Designing a nanobody against a Lactococcus DUF1934 protein

The target is a DUF1934 domain-containing protein from Lactococcus, possibly a single domain of it: MIIRNRIIIDGQEEFIRETFDGEVKKLGSKIALYYKNAEEEKVLIKFDEKELSMTRYAEKPVVMRFHKEMSTHTIYEGLGRLEIVTDGFHMDEGLNHVKLKYRLSQNDIPIGEYRMRIDWKRS

The starting binder is a 118-residue nanobody: QVQLVETGGGLVQAGGSLRLSCATSGFILRVYISGWYRQAPGKERELVASISVIGRTDYADSVKGRFTISRDNAKNTISLEMNSLKPDDTAVYYCNIGYIGPDQGSNWGQGTQVTVSS

Backbone model:
Amino acid sequence: MIIRNRIIIDGQEEFIRETFDGEVKKLGSKIALYYKNAEEEKVLIKFDEKELSMTRYAEKPVVMRFHKEMSTHTIYEGLGRLEIVTDGFHMDEGLNHVKLKYRLSQNDIPIGEYRMRIDWKRS
Amino acid sequence: QVQLVETGGGLVQAGGSLRLSCATSGFILRVYISGWYRQAPGKERELVASISVIGRTDYADSVKGRFTISRDNAKNTISLEMNSLKPDDTAVYYCNIGYIGPDQGSNWGQGTQVTVSS
């Protein structure tokens, strides 16, 4: 499983590429991806054509949710509530990838622009 | 491998100063939120200072004007300059780095003890 992030902050961009040993399950209309991160924490990604959620099972579960048609928010320790606007959302089950484009802000102050792509192997 | 190592703690008299440093590796530090937290005996861990991805700093009310957080992306370090120290500042201080994205989470150091004597 490969996760690629393109991050744009103050007009500067960074690329992060991560590879994990992951499992894929189909749960009704949703795809579920399960892996352990570099900190040995369990991570669950669930998505369909409209939304994606990512749950990191740290001491307290951390959930980040993306929705094609509505704004979401997340709580980040130290920053509080962050607003998420998802500007792009493409799922291709046949090619085993999902792509997101989103923006983060806090109290209407922009933090950055993000593009994420997740590729997985067929089970 | 992600690693965080805090240094610079110790014993200091009230009114004194310390500078904490957090050495980081395995990160592109510029794209992370960074912070210092502290935990006194019998209390919950609390935020002391944070620096956002765009360089915005935030401080707990109890340390404003006395503490300064900084980040050096070229050296992969996060620092906390602590001035006018008080006995109430006695705690274990932790460095924290969090990635803002779908794999959102926190990375913590082992902590460094700061003891402020009267």

The site consists mostly of target strands, where hydrophobic residues such as Ile7, Ile9, Ile16, Met64 and Tyr76 mix with polar ones such as Gln12 and Glu14. Target loops add Glu39, Glu59, Glu77 and Gly78. Numbering runs sequentially along each chain, without an antibody scheme, and the nanobody's binding loops are called CDR1, CDR2 and CDR3.

All structures and effects on binding here are computed predictions, not laboratory measurements. Each candidate is made from the best design so far, the reference, and compared with it.

1. Arginine 30 to isoleucine in CDR1 is paired with serine 106 to aspartate in CDR3. The starting nanobody has no reliable placement on the target, so neither old residue has assignable contacts. Predicted affinity goes down. The candidate's placement is also uncertain, leaving the loss unexplained.

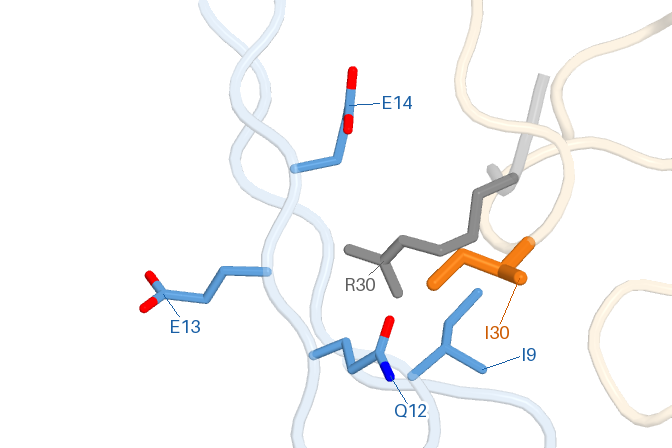
Arginine 30 to isoleucine, with the old side chain gray, the new one orange, and target Ile9, Gln12, Glu13 and Glu14 blue. The close-ups each come from a single predicted structure, whose polar contacts are dashed; some don't hold up in repeat predictions, and the text doesn't count them.

2. Valine 53 to isoleucine in CDR2 comes with glycine 101 to leucine in CDR3, both at positions without known partners. In terms of predicted binding, this is neither a gain nor a loss. The added hydrophobic bulk produces no dependable pose and is not kept.

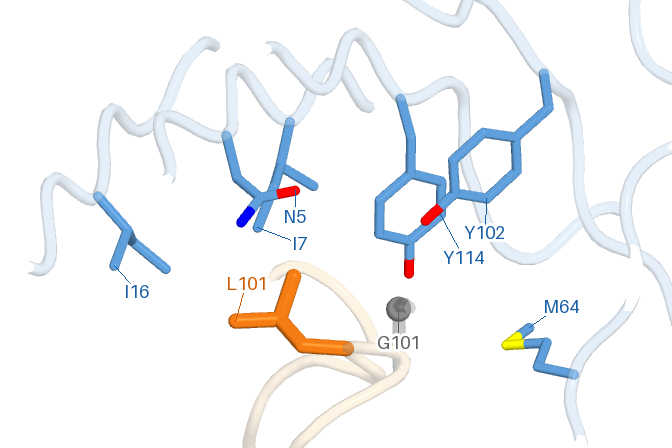
Glycine 101 to leucine, with target Ile7, Ile16, Met64 and Tyr114.

3. Isoleucine 28 to valine trims a carbon from a CDR1 residue whose contacts are undefined. In a word, the prediction is neutral. The nanobody still cannot be placed reliably, and the reference stays.

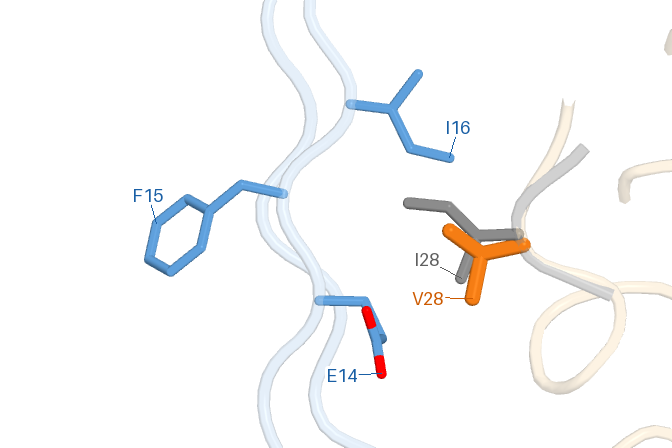
Isoleucine 28 to valine, with target Glu14, Phe15 and Ile16.

4. Arginine 30 to tyrosine and isoleucine 33 to valine both alter CDR1, again without established contacts. Expected affinity falls. There is no trustworthy pose to show why, or which substitution is responsible.

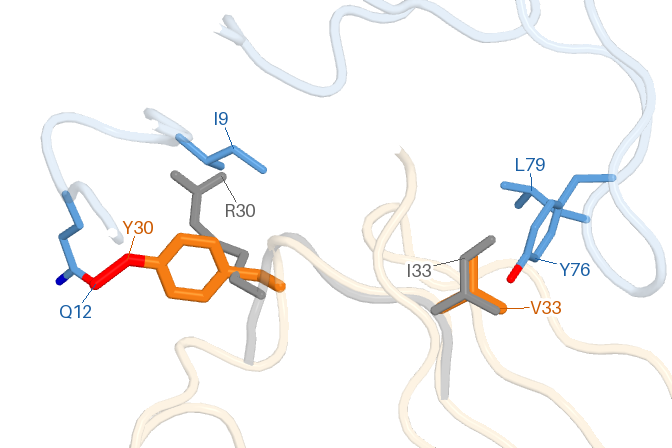
Arginine 30 to tyrosine and isoleucine 33 to valine, with the old binder overlaid on the new pose beside target Ile9, Gln12, Tyr76 and Leu79.

5. Isoleucine 54 to lysine puts a positive charge at a CDR2 position with no defined partner. Modelled binding is level with the reference. Binder Lys54 forms a salt bridge with target Asp10, but this charge pair apparently adds little overall, and the substitution is not kept.

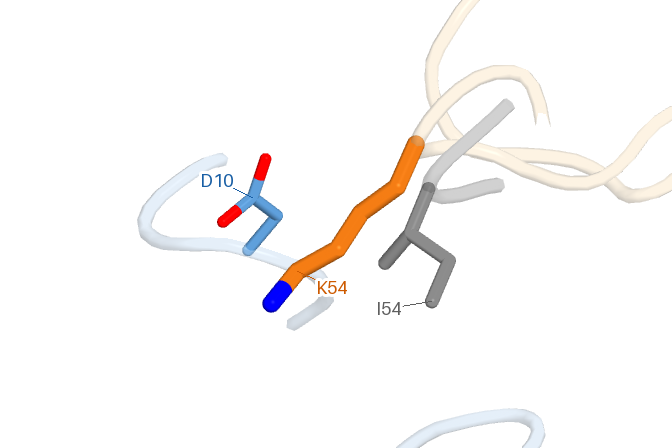
Isoleucine 54 to lysine, with the old binder overlaid on the new pose beside target Asp10.

6. Glycine 101 to glutamate and serine 106 to asparagine change two CDR3 residues with unresolved surroundings. The predicted result, in a word, is worse. With the pose still unsettled, no contact explains it.

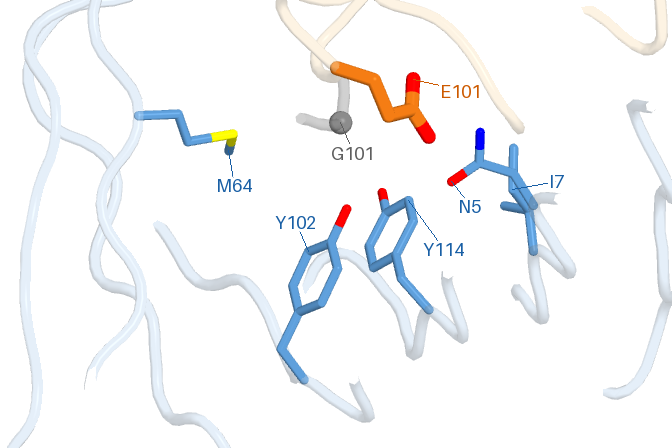
Glycine 101 to glutamate, with target Asn5, Ile7, Met64, Tyr102 and Tyr114.

7. Isoleucine 28 to asparagine in CDR1 accompanies glutamine 104 to arginine in CDR3, and neither old residue has a known partner. Predicted affinity rises sharply, making this the new reference. Binder Asn28 lies against target Glu14 and hydrogen-bonds to it. Binder Arg104 touches target Glu18, forms a salt bridge with target Glu39 and makes a backbone hydrogen bond to target Arg56. A hydrogen-bond donor and a positive charge plausibly suit this acidic surface, though their contributions cannot be separated.

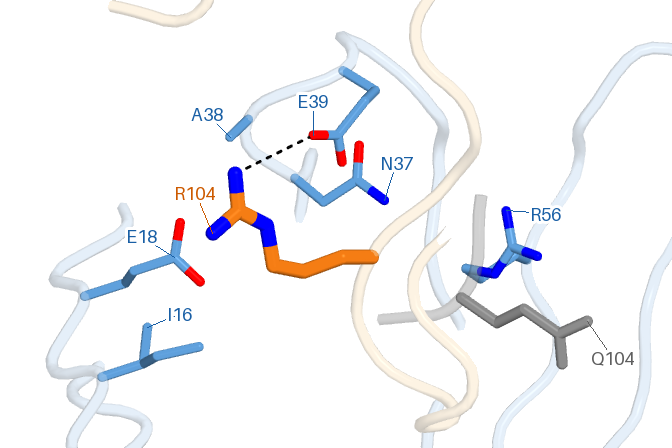
Glutamine 104 to arginine, with the old binder overlaid on the new pose beside target Glu18, Glu39 and Arg56.

8. Glycine 105 to histidine adds a side chain where the CDR3 backbone hydrogen-bonds to target Glu39. For predicted binding, it is a step backward. Binder His105 instead contacts target Ile16 and Glu18, hydrogen-bonding to the latter, while CDR1 rearranges its contacts. The new interactions may not repay the lost backbone bond and this wider disturbance.

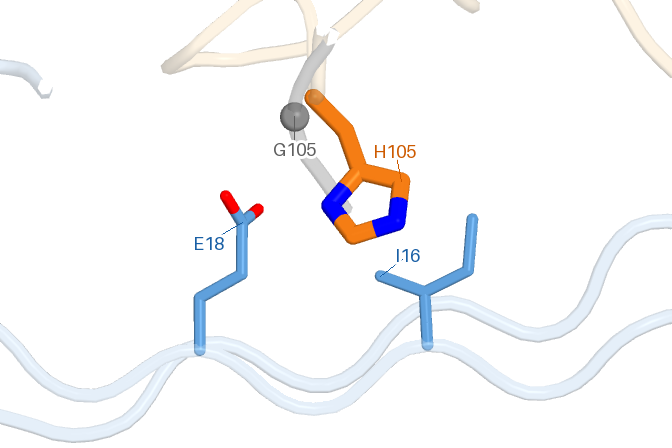
Glycine 105 to histidine, with the old binder overlaid on the new pose beside target Ile16 and Glu18.

9. Tyrosine 32 to arginine replaces a CDR1 ring that only grazes target Ile16. In a word, the prediction is better, and the substitution is carried forward. Binder Arg32 rests against target Ile16 and forms a salt bridge with target Glu14. The pose shifts, and binder Asn28 now makes backbone-mediated hydrogen bonds with target Glu13 and Glu14. This single substitution earns the credit, probably because arginine offers both a nonpolar stem and a complementary charge.

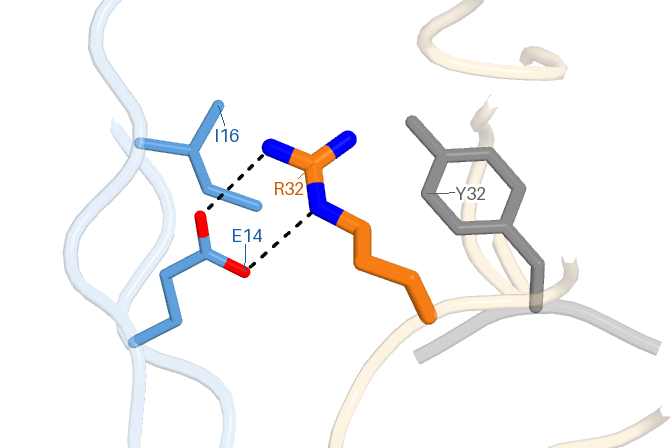
Tyrosine 32 to arginine, with target Glu14 and Ile16.

10. Arginine 30 to serine shortens a CDR1 residue lying against target Gln12. Computed affinity drops. Serine keeps that contact, but elsewhere binder Asn28 loses its backbone bond to target Glu14, and binder Val31 trades target Ile7 for Ile9. The cost may be indirect, or may reflect less positive charge near an acidic strand.

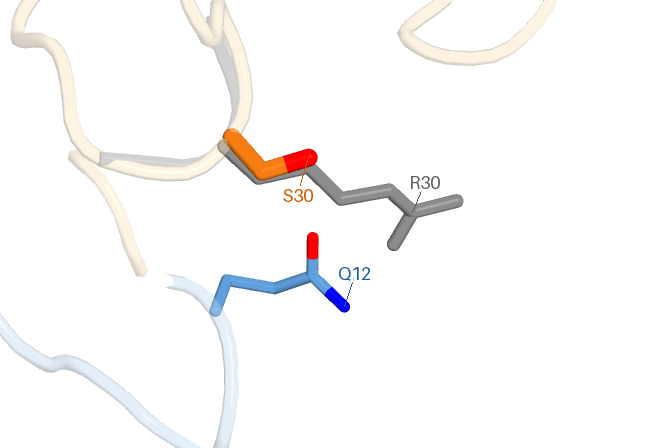
Arginine 30 to serine, with target Gln12.

11. Valine 31 to leucine in CDR1 joins valine 53 to proline in CDR2. The first valine touches target Ile7, Gln12, Glu13 and Glu14, and the second touches target Ile9. In predicted binding, the pair improves on the reference and replaces it. Binder Leu31 exchanges target Ile7 for Ile9, which the proline also touches. Binder Ile33 gains target Gly78 and Leu79, and binder framework Tyr37 hydrogen-bonds to target Glu77, although binder Asn28 lets go of target Glu13 and Glu14. Better seating across the site may explain the gain, which neither substitution can claim alone.

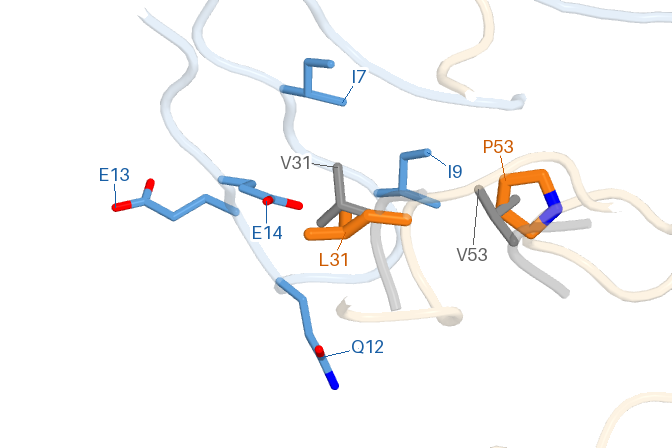
Valine 31 to leucine and valine 53 to proline, with target Ile7, Ile9, Gln12, Glu13 and Glu14.

12. Isoleucine 33 to valine in CDR1 is combined with tyrosine 99 to tryptophan in CDR3. The isoleucine contacts target Gly78 and Leu79. The tyrosine covers target Ile7, Glu14 and Ile16, hydrogen-bonding to that glutamate and, through the backbone, to target Tyr76. Predicted affinity falls steeply. Valine retains only target Leu79, while tryptophan keeps the backbone bond and reaches target Asn5 and Tyr114 but leaves Glu14. Losing the tyrosine hydroxyl is a plausible cost, though the smaller valine may share the blame.

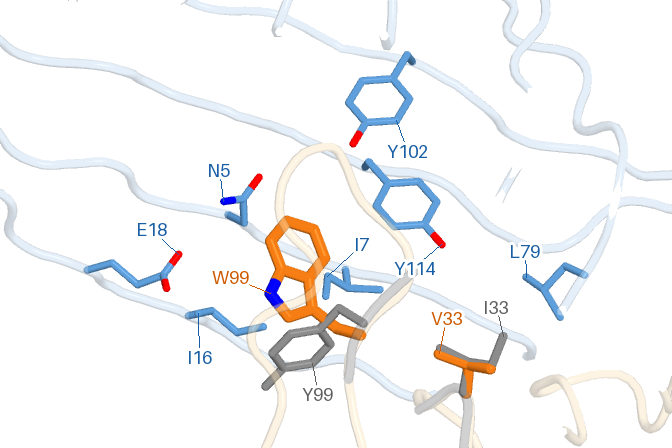
Tyrosine 99 to tryptophan and isoleucine 33 to valine, with target Asn5, Ile7, Ile16, Leu79 and Tyr114.

13. Arginine 32 to isoleucine comes with aspartate 103 to phenylalanine. The CDR1 arginine pairs with target Glu14, and the CDR3 aspartate hydrogen-bonds to target Asn37. The one-word prediction is worse. Binder Ile32 finds no lasting partner, while binder Phe103 moves against target Asn5, Ile7, Ile16 and Tyr114. The added packing seems unable to replace the polar interactions.

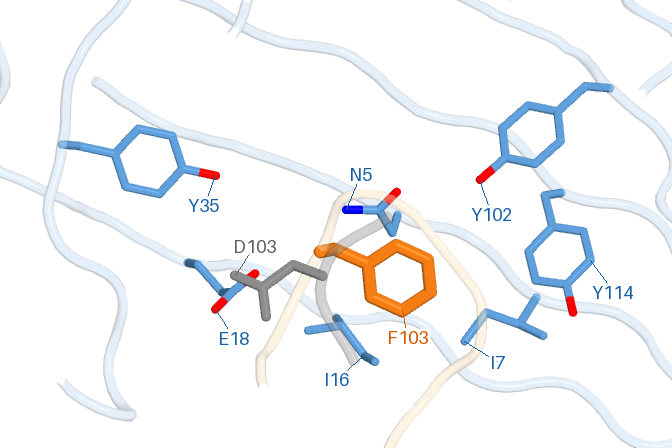
Aspartate 103 to phenylalanine, with target Asn5, Ile7, Ile16 and Tyr114.

14. Serine 50 to leucine and proline 53 to leucine both alter CDR2. The serine hydrogen-bonds to the backbone of target Gly78, and the proline touches target Ile9. Modelled binding takes a large step backward. Binder Leu50 still meets the glycine but loses the bond, and binder Leu53 adds target Ile111. The bond from binder Tyr37 to target Glu77 also disappears. Crowding at position 50 is a reasonable suspect, although losing the rigid proline could matter too.

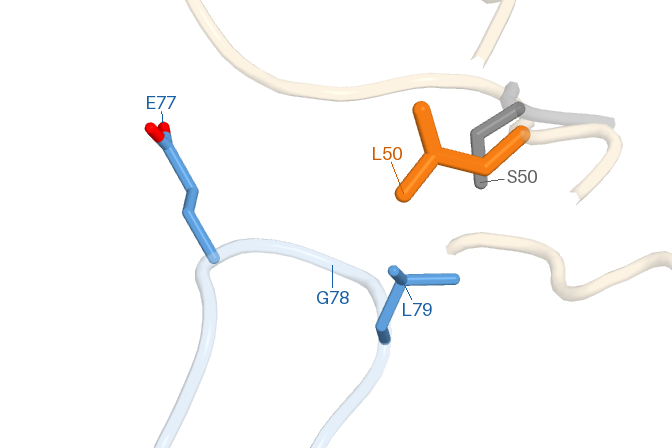
Serine 50 to leucine, with target Glu77, Gly78 and Leu79.

15. Glycine 101 to alanine adds a methyl group where CDR3 makes a backbone hydrogen bond to target Tyr76. Predicted affinity stays about the same, and the reference keeps glycine. The alanine only brushes target Arg56, Met64 and Tyr76. Neighbouring binder Ile100 now makes a backbone bond to that tyrosine, which may offset the one lost.

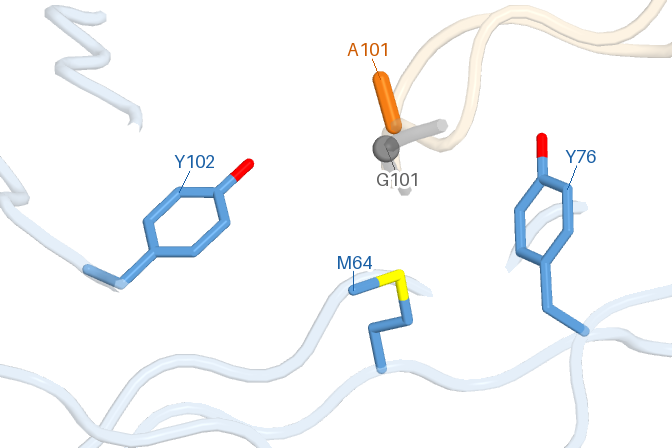
Glycine 101 to alanine, with target Met64, Tyr76 and Tyr102.

16. Arginine 32 to histidine and tyrosine 99 to glutamine change CDR1 and CDR3 partners of target Glu14, and the tyrosine also covers target Ile7 and Ile16. Expected binding falls far behind the reference. Binder His32 offers a hydrogen bond in place of the salt bridge. Binder Gln99 retains target Ile16 and the backbone bond to target Tyr76, but loses target Ile7 and Glu14. Weaker charge pairing and the missing ring may both contribute.

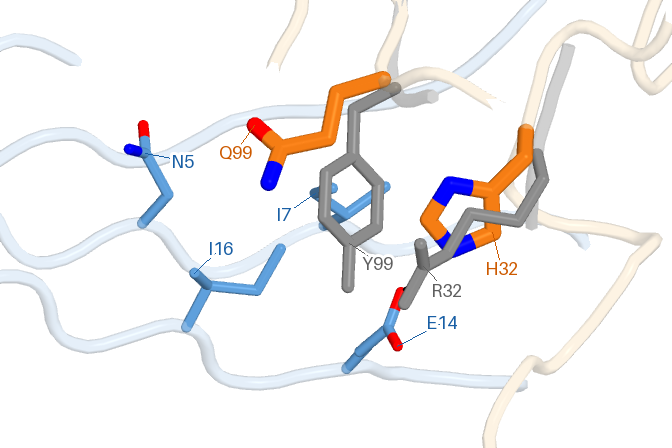
Tyrosine 99 to glutamine and arginine 32 to histidine, with target Asn5, Ile7, Glu14 and Ile16.

17. Asparagine 28 to lysine accompanies leucine 31 to tyrosine in CDR1. The asparagine hydrogen-bonds to target Gln12, and the leucine lies across target Ile9, Gln12, Glu13 and Glu14. In short, the prediction is much worse. Binder Lys28 has no stable contact, while binder Tyr31 gains hydrogen bonds to target Gln12 and the Glu13 backbone but loses Ile9. Framework contacts with target Glu77 also vanish, suggesting that the new bonds come at the expense of overall fit.

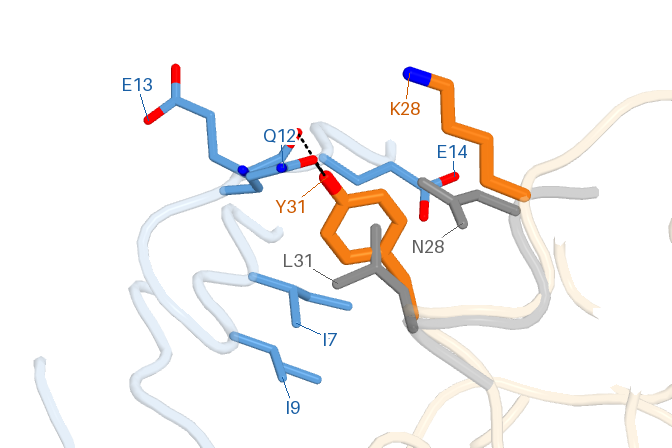
Leucine 31 to tyrosine and asparagine 28 to lysine, with target Ile9, Gln12, Glu13 and Glu14.

18. Leucine 31 to isoleucine is paired with arginine 32 to asparagine. These CDR1 residues supply, respectively, packing against target Ile9 and Gln12 through Glu14, and the salt bridge to target Glu14. Computed affinity goes down. Binder Ile31 trades target Glu13 for Ile7, binder Asn32 makes no persistent contact, and binder Tyr99 separates from target Glu14. A looser hold on that glutamate is a likely cause, though neither substitution is tested alone.

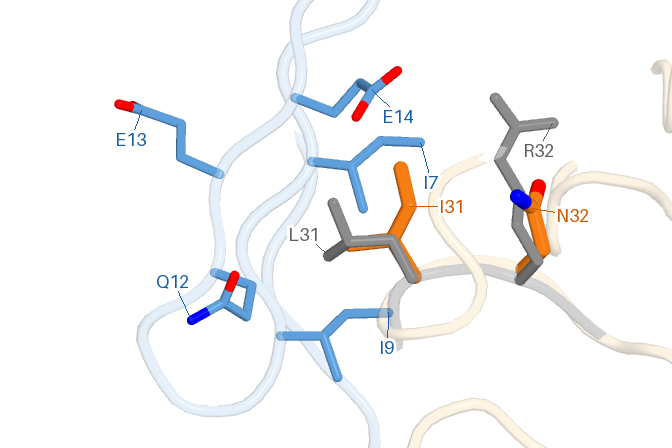
Leucine 31 to isoleucine and arginine 32 to asparagine, with target Ile7, Ile9, Gln12, Glu13 and Glu14.

The best design overall is candidate 11: QVQLVETGGGLVQAGGSLRLSCATSGFNLRLRISGWYRQAPGKERELVASISPIGRTDYADSVKGRFTISRDNAKNTISLEMNSLKPDDTAVYYCNIGYIGPDRGSNWGQGTQVTVSS

It carries isoleucine 28 to asparagine, valine 31 to leucine, tyrosine 32 to arginine, valine 53 to proline and glutamine 104 to arginine. Its interface is confidently modelled, and its predicted binding is far better than that of the start.

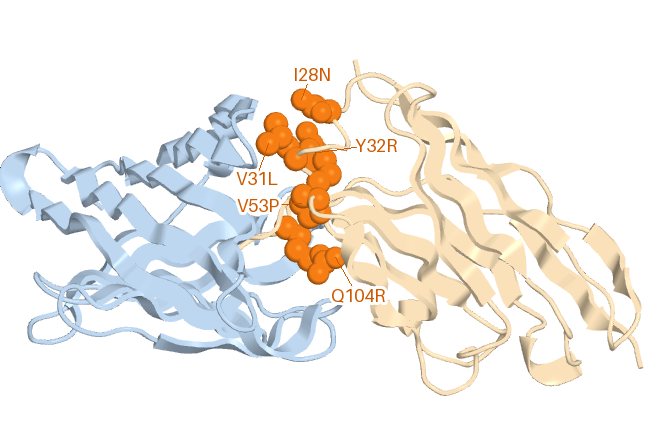
The final complex, with the target pale blue, the binder pale orange, and side chains that differ from the start as orange spheres.

The predictions favor a binder that engages target Glu14 while covering the nearby isoleucines. Binder Arg32, the only gain isolated by a single substitution, supplies the positive charge, and binder Tyr99 supplies a ring and a hydroxyl. Binder Leu31 and Pro53 give nonpolar cover to target Ile9, while the small polar binder Asn28 bonds to target Gln12.

Across the site, they favor a close fit around target Tyr76 through Leu79. Here the binder uses aliphatic Ile33 and Ile100, with hydrogen bonds from Tyr37, Ser50 and Arg104, the last having changed partners since its introduction. Binder position 101 accepts glycine or alanine, and polar binder Asp103 bonds to target Asn37. Binder Pro102 sits against target Met54, Met64, Phe66 and Met116, although no candidate tests its importance.

The predictions argue against removing binder Arg30 or putting histidine at position 105. With less certainty, because the substitutions come in pairs, they also disfavor giving up the binder's charge at 32, replacing its tyrosine at 99, or placing an aromatic ring at 31 or a bulky hydrophobic group at 50 or 103.